Scientist: The target is a tail terminator protein from a marine sediment metagenome. The site is largely strands and loops, where exposed backbone and greasy side chains lie among charges of both signs. How does a 65-residue minibinder cover such a surface without stranding its polar groups?

The target sequence: MTQIVDARKAIIEILKADADTTTEVQGRVFGDELPRSETDAMPRKAVVISPAGGTPLSYTTGTLPLETQRLDVFCYGGTLYEAEEVRRAVYGALRAVERQVIAGVLVHWARPAGGAMSGRDPDADWPLKWNSWQILADERAAA

The starting binder: RRRRSRSERRRYRRFIRRLSQFMFENGYGDDSDPDEVRRAMRREFGPEFDYFSREYDIDFDFPDR

Predicted structure:
């Protein structure tokens, strides 16, 4: 059985390794939701990455079929201005993604999958900005 | 601060995923006209869009890049 590729984990590690992103949020890059310890410390700069759902698109790279995953990337700050600073750093990091192996995942590319939106977190009215990204990723060949 | 029900939070999270999907499916990006996108979303989602946009201050802030 082929394991499901964890594009979210790969993107988290890419952002944690990115200098501009870590300048804004340090190590506060999380999957699915903010940890409770972080919600108690909000509002402040952080990134949350969640699967966006939907049907994957299939591509062929060489002889292997690959499927994309769409991720929603949420950028928090104490104000919308601070959230935009986070989003700009994240945008730069993800636009610069090239074919690489990270966190056991072969990432081929990342591309924006829609324009940026702003709003508030449903639980606490913290400012946030977000957009989706399309990630083409595969299990590492040595798997 | 107003505390929202678990049901409303779930509805909102589902709604923002649908917004993101709609943006992707229709090719709306950073180069789109925000007013055009807002009108398209109002047509697609109806009163639900108006409710969540007002309650959560949803806006389309497309940077010029």
């Amino acid at each position: 059985m082929t394991q499901i590729v964890d594009a979210r984990k790969a993107i988290i590690e890419i952002l944690k390794a990115d200098a501009d992103t870590t300048t804004e949020v340090q190590g506060r890059v999380f999957g699915d939701e903010l940890p409770r310890s972080e919600t108690d410390a909000m509002p402040r700069k952080a990134v949350v990455i969640s699967p966006a759902g939907g049907t994957p698109l299939s591509y062929t790279t060489g002889t292997l079929p690959l499927e994309t995953q769409r991720l929603d990337v949420f950028c928090y700050g104490g104000t919308l201005y601070e959230a935009e600073e986070v989003r700009r750093a994240v945008y730069g990091a993800l636009r610069a993604v090239e074919r690489q192996v990270i966190a056991g995942v072969l990432v081929h590319w990342a591309r924006p999958a829609g324009g940026a939106m702003s709003g508030r977190d449903p639980d606490a009215d913290w400012p946030l900005k977000w957009n989706s990204w399309q990630i083409l990723a595969d299990e590492r060949a040595a798997a | 601060r107003r505390r929202r029900s678990r049901s409303e939070r779930r509805r909102y999270r589902r709604f923002i995923r649908r917004l993101s999907q709609f943006m992707f499916e229709n090719g709306y990006g950073d180069d789109s006209d925000p007013d055009e996108v807002r009108r398209a979303m109002r047509r697609e989602f109806g009163p639900e869009f108006d409710y969540f946009s007002r309650e959560y201050d949803i806006d389309f802030d497309f940077p010029d890049r």

Colleague: It has to replace the water it displaces with suitable partners. All structures and binding effects here are computed, and none is measured. The starting binder lays its first helix across the site and runs its tail along target residues Ala116 to Arg120. Each mutant is made from the best design so far, the incumbent.

Scientist: True or false: Phe24→Leu + Asp61→Asn + Phe62→Trp changes predicted binding very little.

Colleague: False; it deteriorates sharply. In the first helix, Phe24 touches the target's Arg70, Ala113 and Gln134, while the smaller leucine reaches only Ala113. In the tail, neutral Asn61 loses the salt bridge to target Lys129 and the backbone hydrogen bond to Ala116. Trp62 leaves target Gly115 for Leu80, Glu84 and Lys129, apparently without compensating.

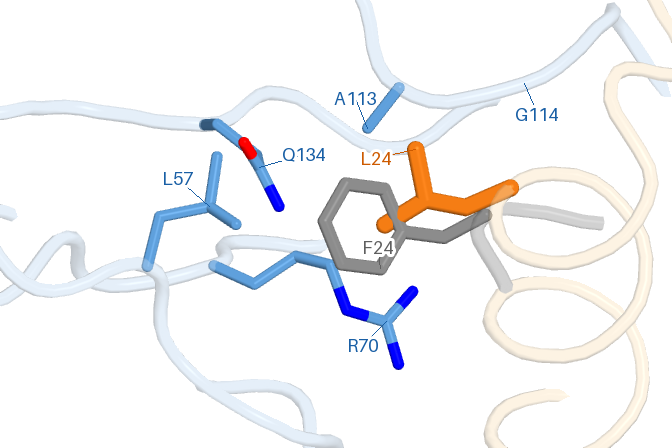
Phe24→Leu near target Arg70, Ala113 and Gln134, with the old side chain gray, the new one orange and target residues blue. Here and below, any dashes link polar atoms that lie close in one sampled model; only those that persist from model to model count as bonds in the text.

Scientist: Tyr12→Met + Ser20→Tyr + Asp57→Glu would impair recognition. True?

Colleague: True, severely; the prediction cannot place the binder reliably. Originally, helical Tyr12 hydrogen-bonds to the target's Arg120 backbone, Ser20 bonds to its Asp72 and Trp130, and loop residue Asp57 pairs with Arg120. Tyrosine may be too bulky for serine's place, though any of these edits could be responsible.

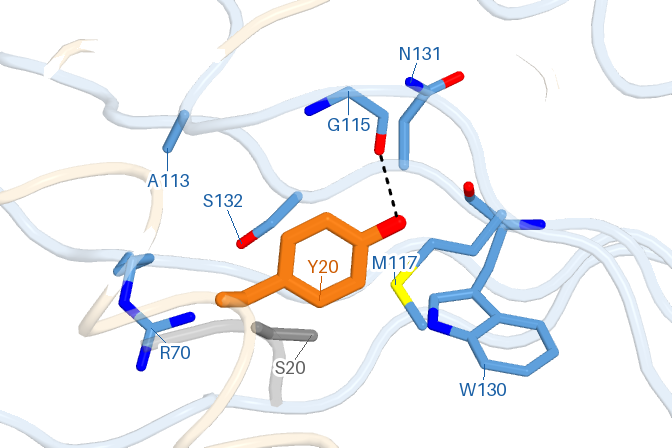
Ser20→Tyr near target Arg70, Met117 and Trp130.

Scientist: Following Arg1→Tyr + Leu19→Met + Met23→Trp, how does the binder compare with the incumbent?

Colleague: It is predicted to bind far worse, with no dependable arrangement on the target. Arg1 has no lasting contact to lose, but helical Leu19 and Met23 both rest against target Met117. A rigid indole at 23 might crowd that patch.

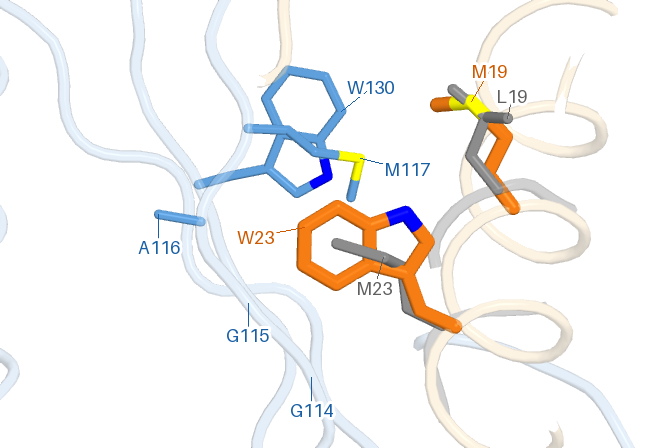
Met23→Trp and Leu19→Met near target Gly115, Met117 and Trp130.

Scientist: Tighter or looser after Tyr12→Phe + Tyr28→Asp + Gly29→Asp + Ile58→Met?

Colleague: Much looser in the prediction, which leaves the docking uncertain. Phe12 lacks the hydroxyl that bonds to target Arg120. The new aspartates put charge into a loop where Tyr28 makes a backbone bond with target Gly115, and replacing Gly29 may restrict that loop. Ile58 only grazes the target.

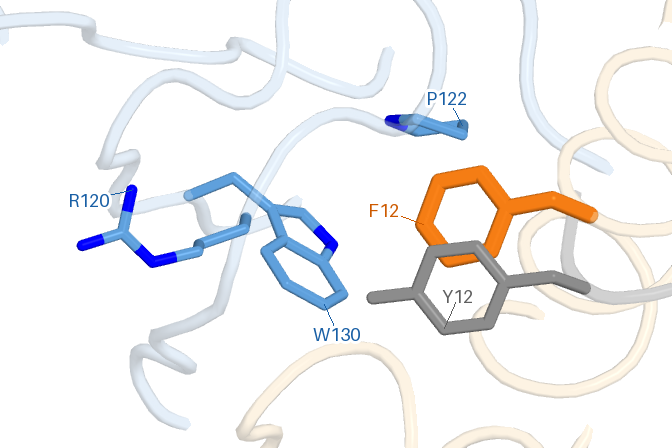
Tyr12→Phe near target Arg120, Pro122 and Trp130.

Scientist: Does Arg1→Gln + Ser20→His + Phe62→Tyr weaken or strengthen binding?

Colleague: It greatly weakens predicted binding, and no trustworthy placement emerges. Phe62, which lies against target Gly115, gains just a hydroxyl. Ser20 again gives way to a ring, so crowding near target Asp72 and Trp130 is a reasonable suspicion.

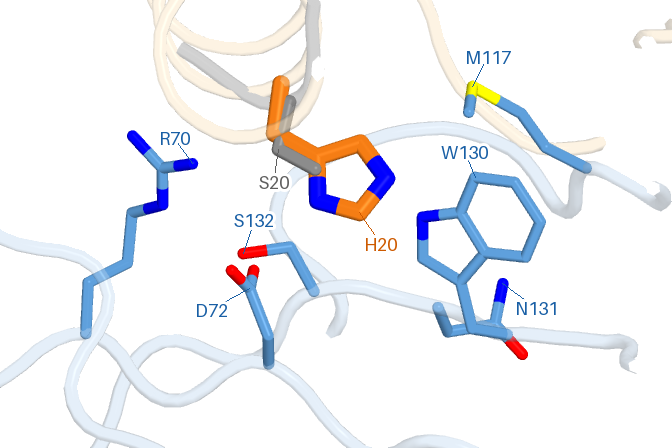
Ser20→His near target Asp72, Met117 and Trp130.

Scientist: Rate Tyr12→Trp + Asp30→Phe + Asp31→Gly as a modification.

Colleague: Beneficial, the prediction says, and this becomes the incumbent. Trp12 gives up the bond to target Arg120 but spans Pro122 and Phe74, a nonpolar surface that plausibly suits its larger ring. Phe30 loses aspartate's bond to the target's Ala116 backbone, and neither it nor Gly31 holds a contact, though removing these loop charges could matter. The binder's Arg4 gains a backbone bond to Pro122, while its Arg13 and Asp57 lose their bridges to Asp123 and Arg120.

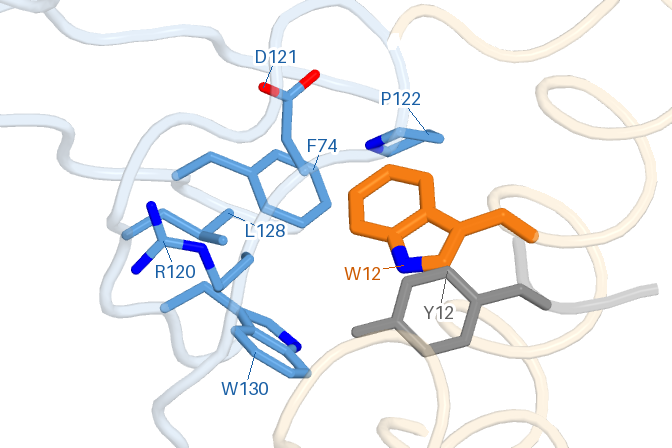
Tyr12→Trp near target Phe74, Pro122 and Leu128.

Scientist: True or false: Arg9→Leu + Met23→Leu + Tyr56→Gln leaves predicted binding about the same.

Colleague: False; it falls steeply. Leu9 still touches target Pro122 and Asp123 but cannot form arginine's salt bridge. Leu23 keeps target Met117 and loses Gly115. Gln56, in the third helix, preserves tyrosine's contacts with target Arg120 and Pro122, yet the binder's Trp12 slips off Phe74.

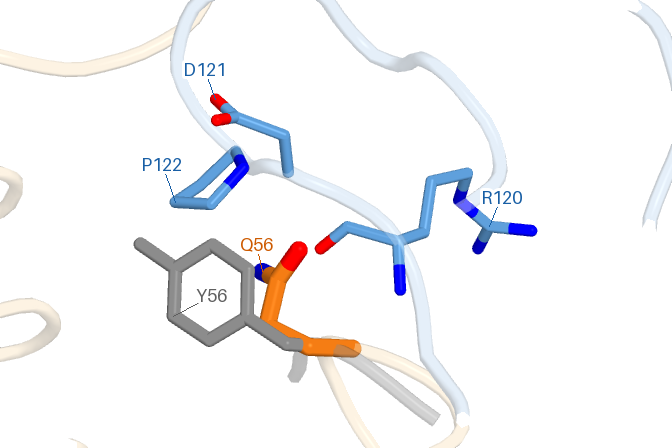
Tyr56→Gln near target Arg120, Asp121 and Pro122.

Scientist: Arg2→Met + Leu19→Ile + Met23→Leu would impair recognition. True?

Colleague: True in the prediction. Met2 merely brushes target Pro122, and Ile19 keeps Met117. Leu23 again loses Gly115, perhaps because a shorter, branched side chain reaches less far. The binder's Phe30 picks up target Tyr91, but the incumbent stays.

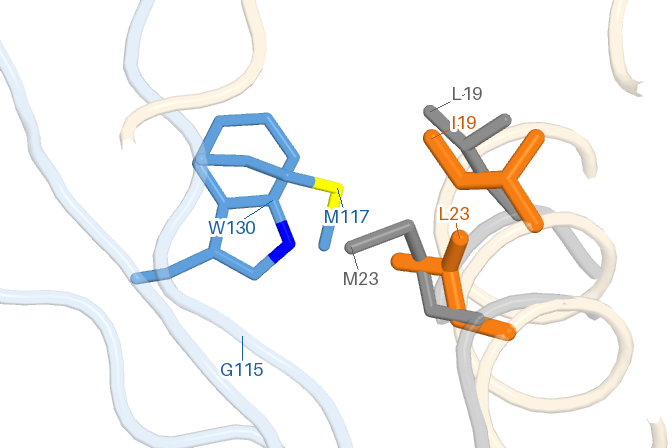
Met23→Leu and Leu19→Ile near target Gly115, Met117 and Trp130.

Scientist: How does Phe24→Tyr + Ile58→Leu + Asp64→Phe compare with the incumbent?

Colleague: It is expected to bind worse, and the contacts say little about why. Tyr24 retains target Ala113 and Gln134, and Leu58 retains Trp130. Asp64 only skims target Arg87 and Arg88, but phenylalanine makes no lasting contact and may forfeit a useful attraction.

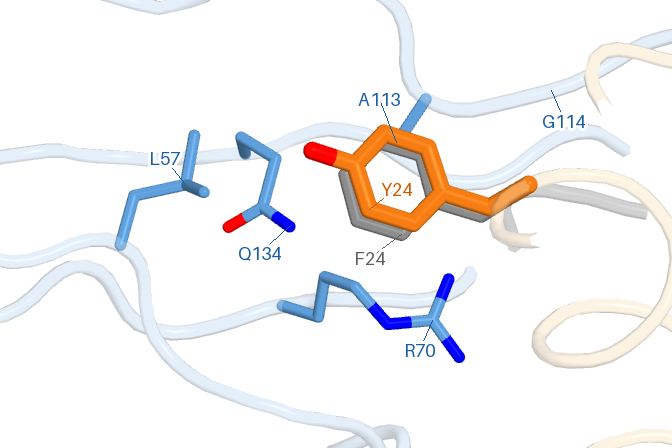
Phe24→Tyr near target Arg70, Ala113 and Gln134.

Scientist: Tighter or looser after Arg4→Asp + Leu19→Val + Gly29→Asn?

Colleague: Looser, as modelled. Val19 still meets target Met117, and Asn29 remains peripheral. Asp4 loses arginine's packing and backbone bond with target Pro122. An acid there may be repelled by the target's nearby Asp123 and Asp125.

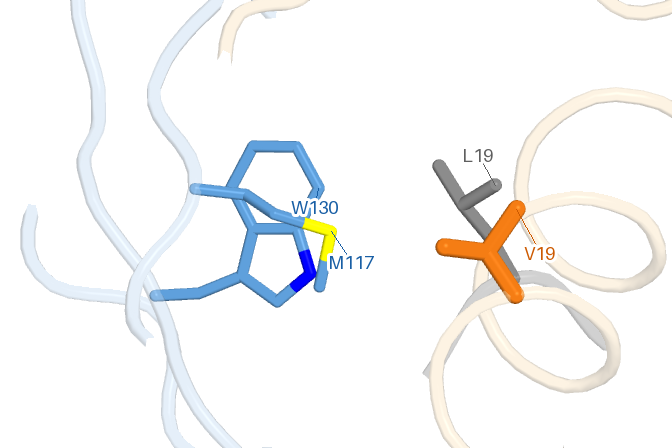
Leu19→Val near target Met117 and Trp130.

Scientist: Does Trp12→Leu + Ile16→Leu + Tyr56→Phe weaken or strengthen binding?

Colleague: It weakens predicted binding drastically, leaving the binder's position unresolved. Trp12 and Ile16 share target Phe74, while Trp12 and Tyr56 share Pro122. Shrinking the indole and reshaping its neighbours could undo that cluster, even though the new residues are all hydrophobic.

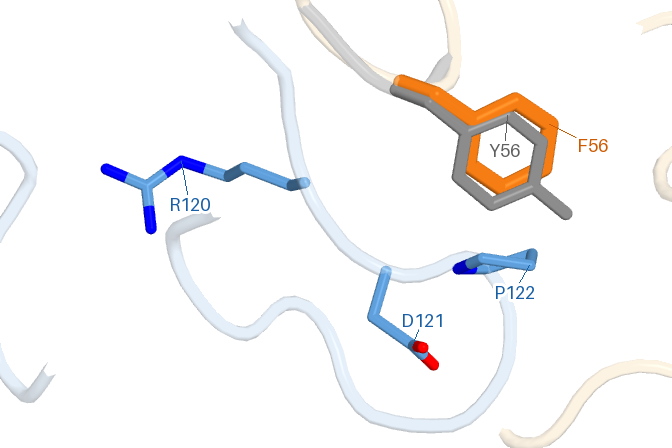
Tyr56→Phe near target Arg120, Asp121 and Pro122.

Scientist: Rate Arg4→Phe + Ser20→Ile + Tyr56→Lys.

Colleague: Most likely very harmful; no convincing complex is predicted. Arg4 and Tyr56 both normally lie against target Pro122, and both change character. Ile20 cannot make serine's side-chain hydrogen bonds and, like the other replacements there, is bigger.

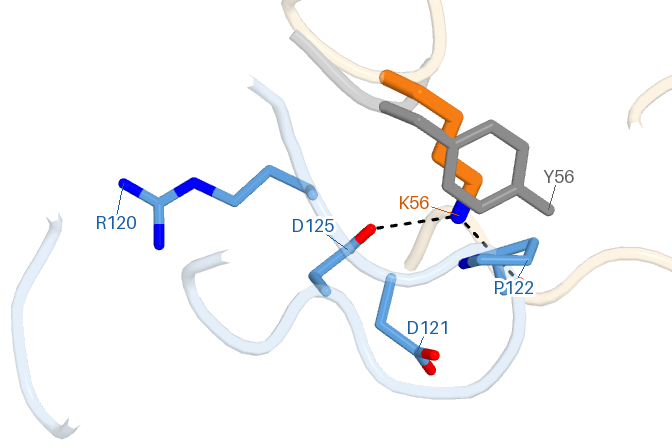
Tyr56→Lys near target Arg120, Pro122 and Asp125.

Scientist: True or false: Arg4→Asn + Arg13→Lys + Asp61→Glu hardly changes predicted binding.

Colleague: False; it drops a long way. Asn4 trades its hold on target Pro122 for contact with Asp123. Helical Lys13 swaps arginine's salt bridge with target Glu33 for a bond to the Asp32 backbone. Glu61 keeps target Lys129 and bonds to Ala116 and Ser118, but approaches the like-charged Glu84. Conserving charge is apparently no guarantee.

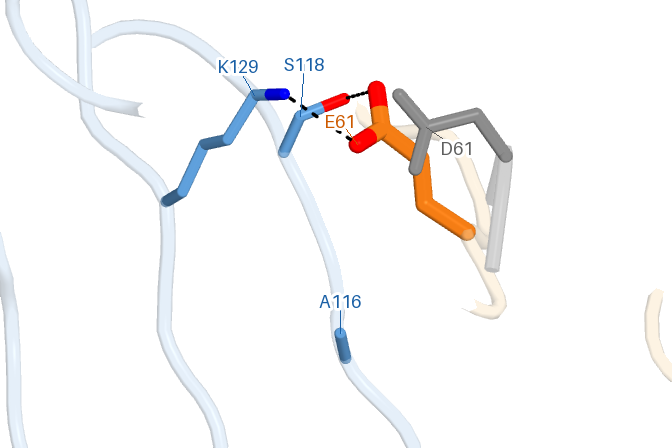
Asp61→Glu near target Ala116, Ser118 and Lys129.

Scientist: Ile16→Thr + Arg18→Glu + Met23→Gln + Arg65→Gln would impair recognition. True?

Colleague: Not true; predicted recognition improves, giving a new incumbent. Gln23 leaves target Met117 to lie against Gly114 and hydrogen-bond to the Gly115 backbone, a natural partner for an amide, while the binder's Tyr28 loses its bond there. Thr16 keeps target Trp130 but releases Phe74, possibly making room for the binder's Arg13, which now bridges to Asp72 and bonds to the Pro51 backbone. Glu18 and Gln65 hold no contacts, and the credit cannot be divided.

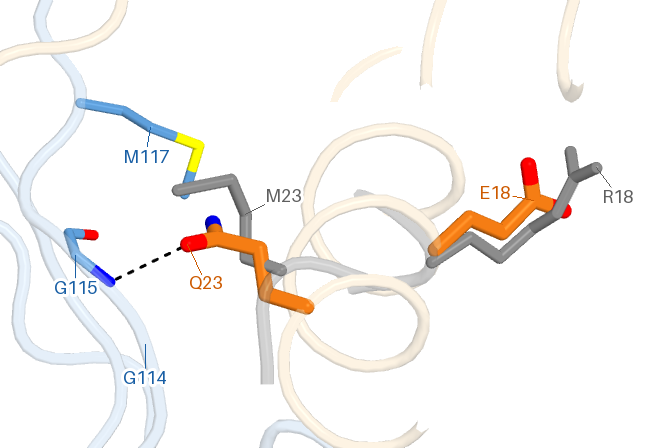
Met23→Gln and Arg18→Glu, with target Gly114, Gly115 and Met117.

Scientist: Following Arg9→Ile + Trp12→Tyr + Phe24→Trp, how does the binder compare?

Colleague: It is predicted to bind worse than the incumbent. Ile9 and Trp24 touch the same target residues as their predecessors. Tyr12 recovers the bond to target Arg120 but loses Phe74 and Leu128, and the binder's Arg13 loses its bonds to Ser50 and Pro51. That suggests broad coverage at 12 matters more than the hydroxyl.

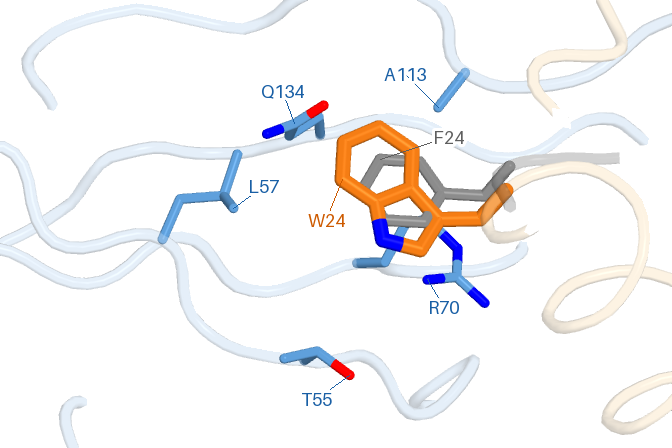
Phe24→Trp near target Leu57, Arg70 and Gln134.

Scientist: Tighter or looser after Arg2→Pro + Pro47→Ser + Ser53→Thr?

Colleague: Tighter in the prediction, so these edits are kept. Ser47 and Thr53, in the third helix, have no stable target contact, and Pro2 just grazes target Asp123 and Ala124. The effect may be indirect: the binder's Arg4 shifts its backbone bond from Pro122 to Asp123 and bridges to Asp125, while Tyr56 gains Asp121.

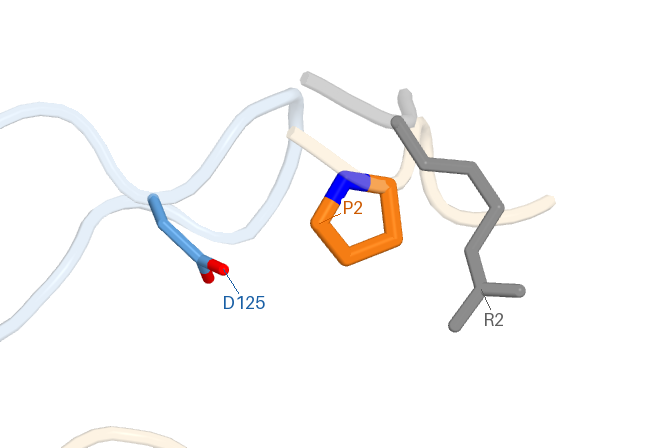
Arg2→Pro near target Asp125.

Scientist: Which design comes out best overall?

Colleague: That last mutant, which is predicted to bind far better than the start, with a confidently modelled interface. It carries Arg2→Pro + Tyr12→Trp + Ile16→Thr + Arg18→Glu + Met23→Gln + Asp30→Phe + Asp31→Gly + Pro47→Ser + Ser53→Thr + Arg65→Gln.

Its sequence: RPRRSRSERRRWRRFTRELSQFQFENGYGFGSDPDEVRRAMRREFGSEFDYFTREYDIDFDFPDQ

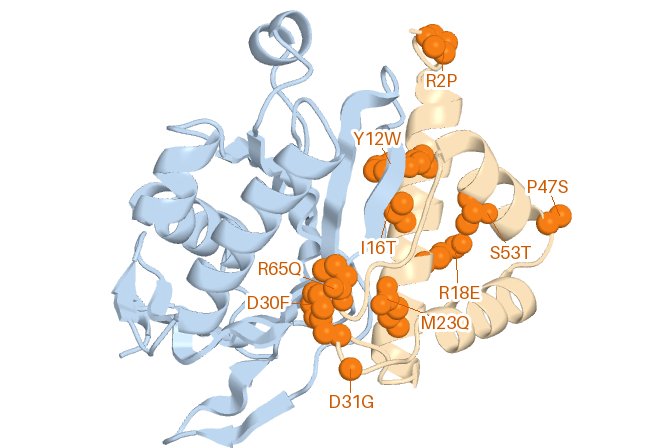
The final complex, with the target pale blue, the binder pale orange and side chains that differ from the start as orange spheres.

Scientist: So what does this target want from a binder?

Colleague: The edits all come in groups, so single-position preferences are inferences. The predictions favor aromatics on the nonpolar patches: Trp12 over target Phe74, Pro122 and Leu128, Phe24 against Leu57, Arg70 and Gln134, Tyr56 beside Pro122, and Phe30, now settled against Tyr91 and Pro112.

They favor small, polar Ser20 and long, basic Arg13 at target Asp72, and an amide at 23 for the Gly115 backbone. The binder's Tyr56, Asp59 and Asp61 make backbone bonds to target Arg120, Ser118 and Ala116. Charges are matched locally, with Arg3 and Arg4 facing target Asp123 and Asp125, and Asp61 and Asp64 facing Lys129, Arg87 and Arg88.

They argue against bulk at 20, a smaller side chain at 12, and replacing Arg4, Phe24, Tyr56 or Asp61, even with a close chemical relative.